# Side-chain swaps in a minibinder against a Bacillota phosphoesterase

The target was a phosphoesterase from Bacillota, or possibly one domain of it.

Target sequence: MKILVLSDSHGNIDNMIRAVERESPRAIFHLGDCWGDGQRLHERFPEIPFEQVPGNCDFLSREAAERLVCLEDKRILLCHGHTYGVKQSLIAAGYAAEEQNLDVFLFGHTHRPLVDMRGKTLFLNPGSIGDYAHSFYGVLTISGGRADARTVPLE

Starting binder sequence: VSARQLQAELYREIFKQLIGEGELEDYEDIFEDYTDEIEDAFDDFGQAVMSGKFKTEEEMKEAARALFESAKRRAQ

Computed backbone of the complex, before any changes:
Amino acid sequence: MKILVLSDSHGNIDNMIRAVERESPRAIFHLGDCWGDGQRLHERFPEIPFEQVPGNCDFLSREAAERLVCLEDKRILLCHGHTYGVKQSLIAAGYAAEEQNLDVFLFGHTHRPLVDMRGKTLFLNPGSIGDYAHSFYGVLTISGGRADARTVPLE
Amino acid sequence: VSARQLQAELYREIFKQLIGEGELEDYEDIFEDYTDEIEDAFDDFGQAVMSGKFKTEEEMKEAARALFESAKRRAQ
Repeated sequence: MKILVLSDSHGNIDNMIRAVERESPRAIFHLGDCWGDGQRLHERFPEIPFEQVPGNCDFLSREAAERLVCLEDKRILLCHGHTYGVKQSLIAAGYAAEEQNLDVFLFGHTHRPLVDMRGKTLFLNPGSIGDYAHSFYGVLTISGGRADARTVPLE
Repeated sequence: VSARQLQAELYREIFKQLIGEGELEDYEDIFEDYTDEIEDAFDDFGQAVMSGKFKTEEEMKEAARALFESAKRRAQ
């Protein structure tokens, strides 16, 4: 199963559409900044399963700040990351991943693409899909009891 | 346009929703001279809102005004 992971779109719907068309994903996760961008993307591709969380710039949102998704026995946490202080370190996120027995920890906020294994948990930051100079997206693949991730520059 | 400039514009829009355009006009320098320290303070405020620290919208607005006064001194 191929999942497109997007974050920090900052109003750039066209870049997200380009990523969906390039990857032809089975599902889309949008990690915030901004919630409304995710809604517009889902309206464009209503047949593609879609999950989203609010970011730091969605702080008036009443939506849950994080979401746990289980796919093929993998426990995947969606968050924007600001609630875990990810700009400073991944220490708190690492404790949360261990406590919740996570297989995948998805976060954004830093605008820096990252793929890293910490313990048994795969950490993926897709970077910013909305940045006009250095836009990125993530690809999460769940197959054969494994989770694999890559970050991809849009250009 | 840099990631920091995009972030500043997004924060400007959501604070406009919270305290209104007229009141926000007094603090435009904060968004023009947007620093990492101001961004960190706004990130902390957003985290406090989303964690339910403020029990009323009025409490939230008062905290935002205090934040802006502090940030205004830093921008100078």

All structures and binding effects described here were predicted by computer, not measured in a laboratory.

## Leu18Asn

Leu18Asn, in the binder's first helix, ranked worse than the starting design. Leu18 had rested against Leu60 in a target loop, and the mutant could not be placed reliably on the target. Asparagine is similar in size to leucine but polar, so it probably made a poor partner for that hydrophobic side chain. The starting design remained the parent sequence.

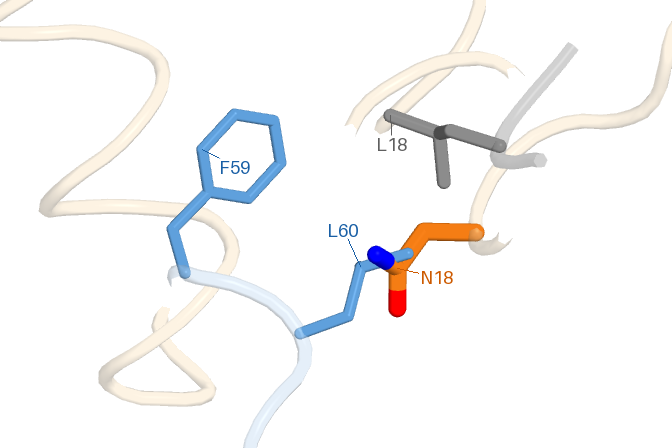
Leu18Asn laid onto the earlier design's pose, with the old side chain in gray, the new one in orange, and target Phe59 and Leu60 in blue. The close-ups each come from a single predicted structure, whose polar contacts are dashed; some don't hold up in repeat predictions, and the text doesn't count them.

## Ile14Glu

Ile14Glu, one helical turn away, was predicted to be beneficial. Isoleucine had packed against target Asp58, Phe59 and Leu60. Glutamate kept those contacts, reached Cys57, and hydrogen-bonded to the backbone of Phe59 and Leu60. Loops often leave backbone NH groups exposed, and a carboxylate is well suited to accept their hydrogen bonds. That gain apparently outweighed the loss of a hydrogen bond between binder Asp43 and target His109. This mutant became the parent sequence.

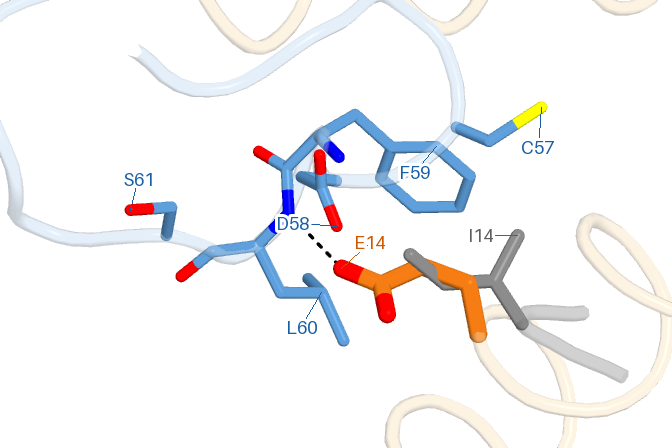
Ile14Glu beside target residues Cys57 through Ser61.

## Gln47Ser

In the binder's third helix, Gln47Ser was predicted to be neutral. Glutamine had hydrogen-bonded to the backbone of target His82, whereas the shorter serine only grazed that residue. The bond may have been worth little, since holding a long, flexible side chain still has a cost. The parent sequence kept Gln47.

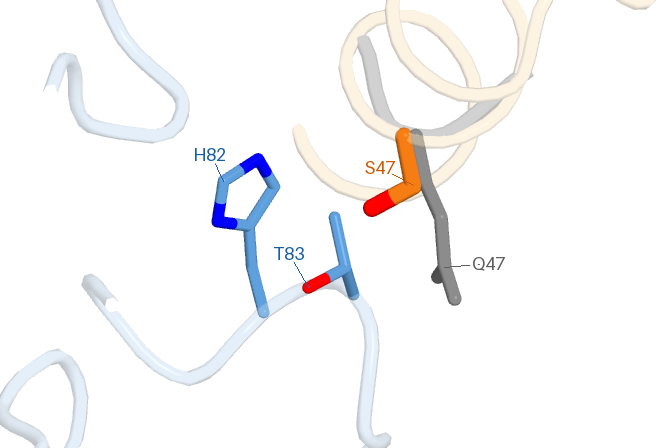
Gln47Ser near target His82 and Thr83.

## Gly46Ser

The neighboring swap Gly46Ser ranked far better than the parent sequence. Glycine, lacking a side chain, had made only marginal contact with target Phe59. Serine packed against both Asn56 and Phe59 and formed a hydrogen bond to the Asn56 backbone. It probably filled a small gap while satisfying a polar group on the loop, and replacing glycine may also have steadied the helix. Ser46 was carried forward with Glu14.

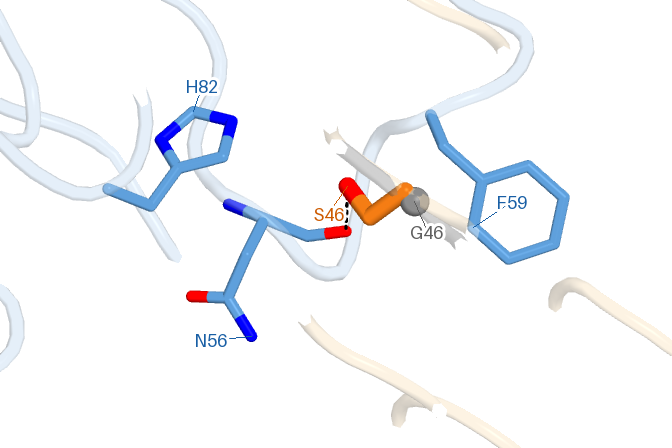
Gly46Ser with target Asn56, Phe59 and His82.

## Glu14Lys

Glu14Lys was predicted to be strongly deleterious. No dependable bound arrangement emerged, so the explanation rested on what was removed: glutamate's hydrogen bonds to the backbone of target Phe59 and Leu60. Lysine's positively charged tip cannot accept hydrogen bonds and presumably could not replace them. Glu14 stayed.

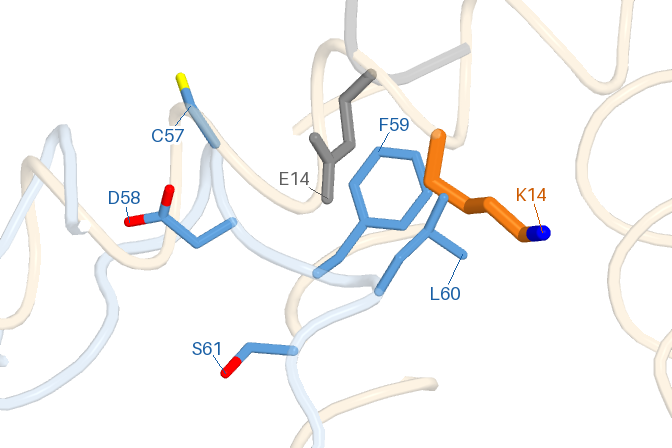
Glu14Lys laid onto the earlier design's pose, beside target Cys57 through Ser61.

## Tyr11Val

Also in the first helix, Tyr11Val ranked far worse. Tyrosine had hydrogen-bonded to target Asn56 and lain against Asn56, Cys57 and Phe59, while the mutant's position on the target was uncertain. Valine has no hydroxyl and was probably too short to span this stretch of loop. The swap was discarded.

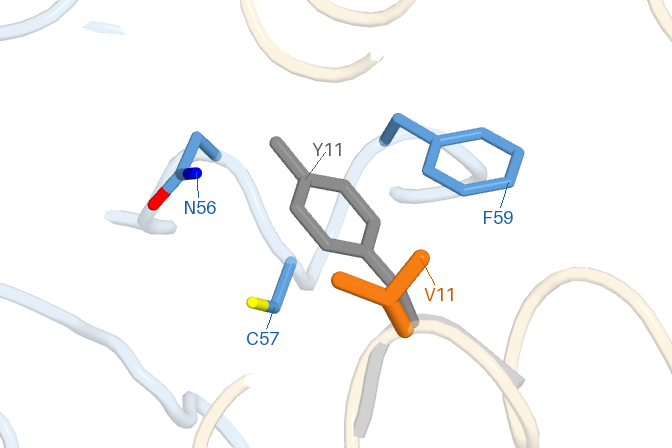
Tyr11Val with target Asn56, Cys57 and Phe59.

## Leu6Arg

Leu6Arg, near the start of the first helix, ranked better. Leucine had simply packed against target His10. Arginine preserved that packing and added a hydrogen bond to the His10 backbone, so the benefit plausibly came from combining a long hydrocarbon stem with a hydrogen-donating tip. Elsewhere, binder Met50 regained a contact with target Ala65 seen in the starting design. Arg6 joined the parent sequence.

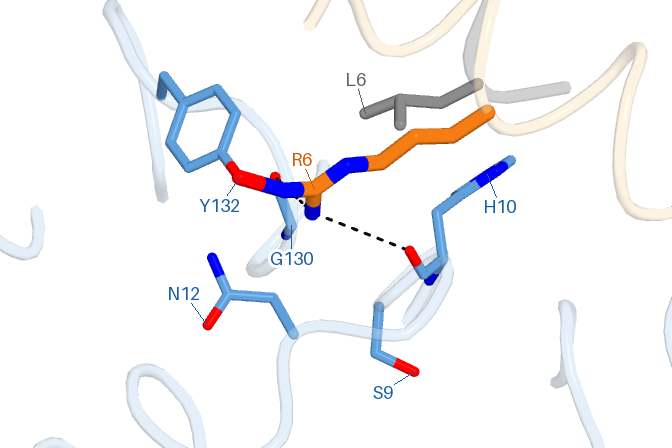
Leu6Arg among target Ser9, His10, Asn12, Gly130 and Tyr132.

## Gln47Ser in the Arg6, Glu14 and Ser46 background

Made again, Gln47Ser was predicted to be beneficial. In this parent sequence, glutamine only brushed target His82 and Thr83 and had no hydrogen bond to lose, while serine settled against His82. The adjacent binder Ser46 may have altered the local fit, although Arg6 had also arrived since the earlier attempt and their influences were not separated. The value of a swap evidently depended on its background. Ser47 was kept.

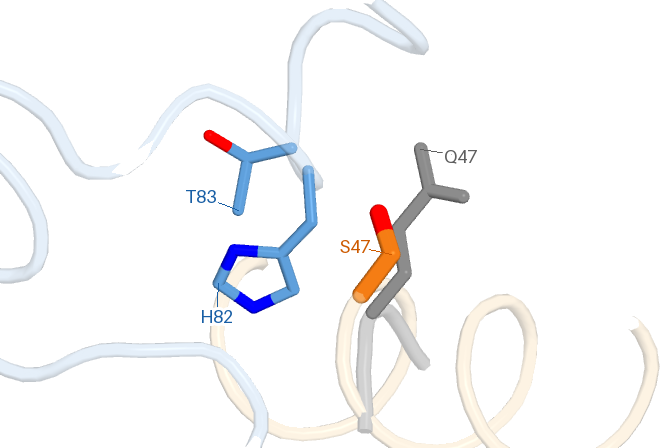
Gln47Ser alongside target His82 and Thr83.

## Phe45Trp

Phe45Trp, in the third helix, ranked far worse. The original ring had packed against target Phe59, and the mutant gave no trustworthy model of the complex. Tryptophan is also aromatic, but its fused rings may have been too broad for the space. Phe45 was retained.

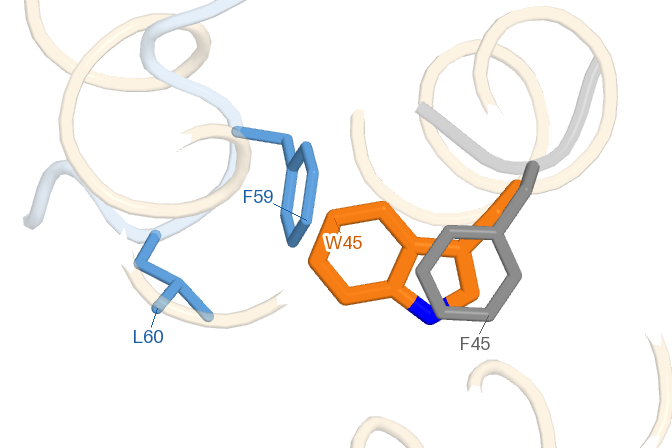
Phe45Trp laid onto the earlier design's pose, near target Phe59 and Leu60.

## Glu14Phe

The prediction for Glu14Phe was strongly deleterious. Phenylalanine still touched target Cys57, Asp58 and Phe59, but lost the Leu60 contact and the backbone hydrogen bonds. Binder Arg6 gained contact with target Tyr132, while binder Ser47 left target His82. Hydrophobic bulk seemed a poor substitute for glutamate's polar bonds, and the swap was dropped.

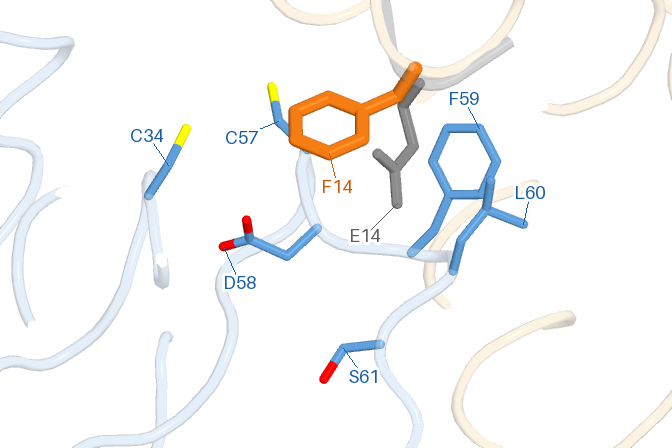
Glu14Phe with target Cys34 and Cys57 through Ser61.

## Met50Leu

Met50Leu, farther along the third helix, ranked worse. Methionine had reached target Pro54, Phe59, Ala65 and His82. Leucine held only Pro54 and Phe59, and binder Ser47 also lost its packing against target His82. A shorter, branched side chain probably could not extend as far as flexible methionine. The parent sequence was unchanged.

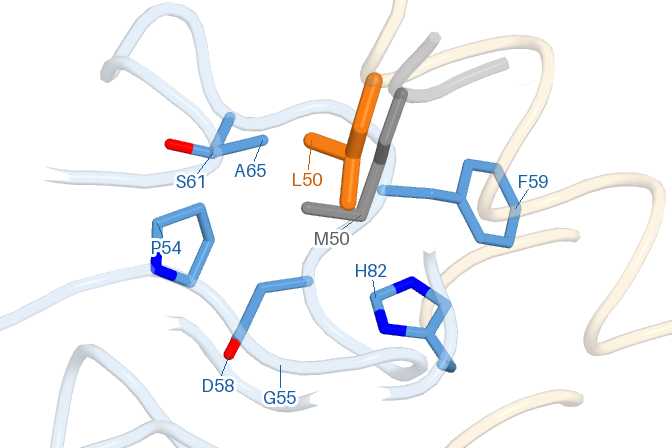
Met50Leu among target residues including Pro54, Phe59, Ala65 and His82.

## Tyr11His

Tyr11His was predicted to be highly deleterious. Histidine still hydrogen-bonded to target Asn56 and packed against Asn56 and Cys57, but no longer met Phe59. Binder Glu14 also lost contact with target Cys57. The hydrogen bond alone thus appeared insufficient, suggesting that tyrosine's larger, more hydrophobic ring mattered. Tyr11 stayed.

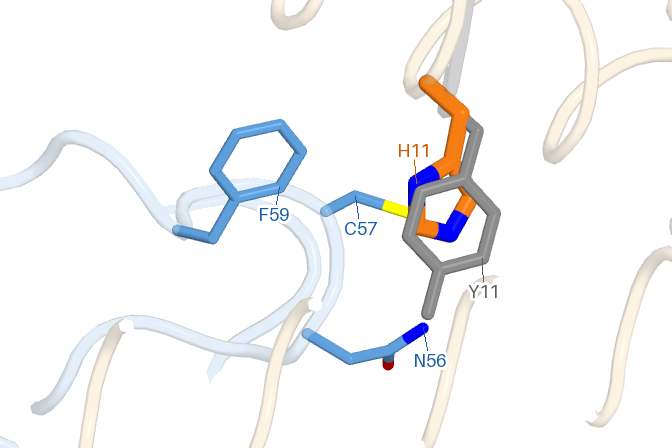
Tyr11His beside target Asn56, Cys57 and Phe59.

## Met50Ile

The Met50Ile mutant ranked far worse and was set aside. Its placement was too uncertain to show what became of methionine's contacts with target Pro54, Phe59, Ala65 and His82. Isoleucine shares leucine's limited reach but branches closer to the backbone, which may have made it harder still to accommodate.

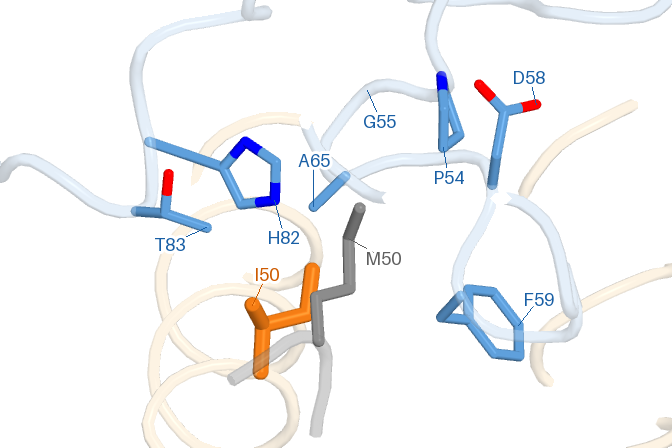
Met50Ile with target residues including Pro54, Phe59, Ala65 and His82.

## Phe45Lys

Phe45Lys was predicted to be severely deleterious. With the ring that had met target Phe59 removed, the binder had no well-defined position on the target. Lysine offers no flat aromatic face, and burying its charge beside a hydrophobic ring would probably be costly. The swap was not kept.

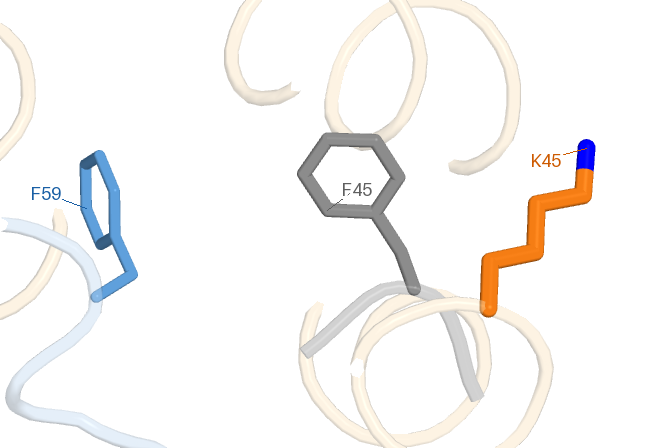
Phe45Lys next to target Phe59.

## Tyr11Asp

Tyr11Asp ranked far worse than the parent sequence. Aspartate only skimmed target Asn56 and Cys57, losing both tyrosine's hydrogen bond and its contact with Phe59. Like valine and histidine, it probably lacked the reach and nonpolar surface to cover the loop. Tyrosine was again retained.

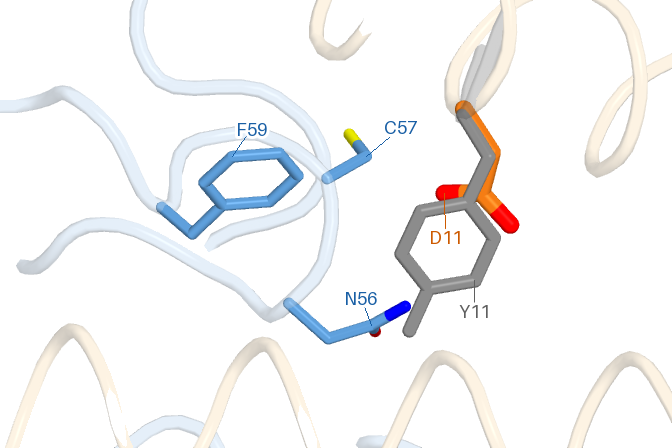
Tyr11Asp near target Asn56, Cys57 and Phe59.

## Glu14His

A large deleterious effect was predicted for Glu14His. Histidine packed against target Asp58, Phe59 and Leu60, but hydrogen-bonded to the backbone of Cys57 instead of Phe59 and Leu60. New contacts from binder Gln7 to target Cys57 and from binder Gln17 to target Leu60 did not compensate. The loop appeared to favor the particular bonds made by the carboxylate, and Glu14 remained.

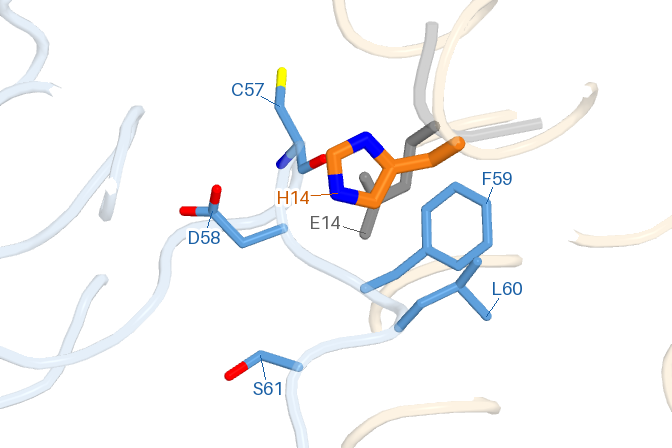
Glu14His alongside target Cys57 through Ser61.

## Phe45Tyr

Phe45Tyr was predicted to be neutral. Tyrosine packed against target Phe59 as phenylalanine had, and its hydroxyl added no bond to the target. Taken with the tryptophan and lysine mutants, this suggested a preference for a single six-membered aromatic ring. The parent sequence kept Phe45.

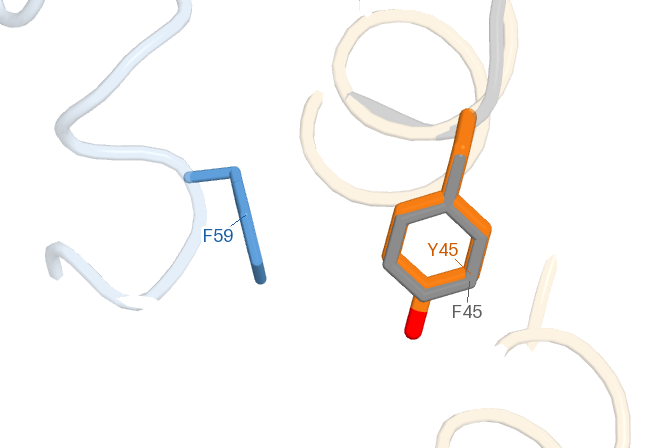
Phe45Tyr beside target Phe59.

## Leu6Arg+Ile14Glu+Gly46Ser+Gln47Ser

The best design overall carried Leu6Arg+Ile14Glu+Gly46Ser+Gln47Ser. It ranked far better than the start, and its interface was predicted with confidence. In that model, binder Ser46 also hydrogen-bonded to target His82, and the bond from binder Asp43 to target His109 was present again.

Final binder sequence: VSARQRQAELYREEFKQLIGEGELEDYEDIFEDYTDEIEDAFDDFSSAVMSGKFKTEEEMKEAARALFESAKRRAQ

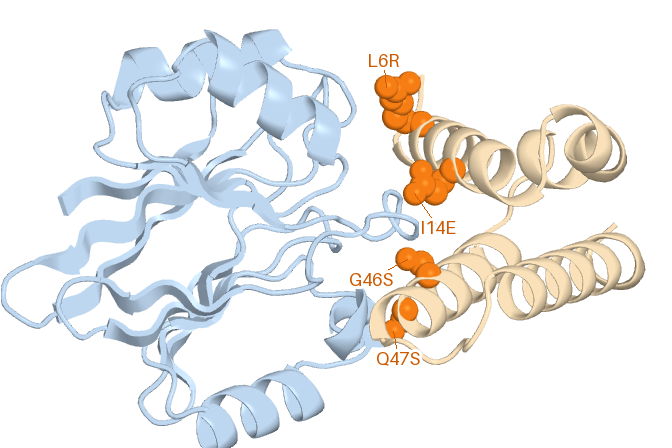
The whole final complex, with the target in pale blue, the binder in pale orange, and the side chains that differ from the start as orange spheres.

## What the predictions favored

The predictions favored a binder that surrounded target Phe59 with hydrophobic side chains while hydrogen-bonding to the backbone of its loop, from Asn56 to Leu60. On the binder, that meant glutamate at 14 and a small hydroxyl side chain at 46 for the backbone bonds. Packing was best served by tyrosine at 11, a hydrophobic residue such as leucine at 18, phenylalanine or tyrosine at 45, and long, unbranched methionine at 50. Binder Arg6 was favored against target His10, and binder Ser47 against target His82, though the latter helped only in the later background.

Binder Leu10, Phe15 and Val49 added packing, and binder Glu39 and Asp43 formed salt bridges with target Lys87. None of these was swapped, so their importance remained untested.

The predictions disfavored replacing the binder's carboxylate at 14 with a positive or aromatic group, shrinking Tyr11, placing polar asparagine at 18, putting a fused ring or lysine at 45, and using a branched side chain at 50.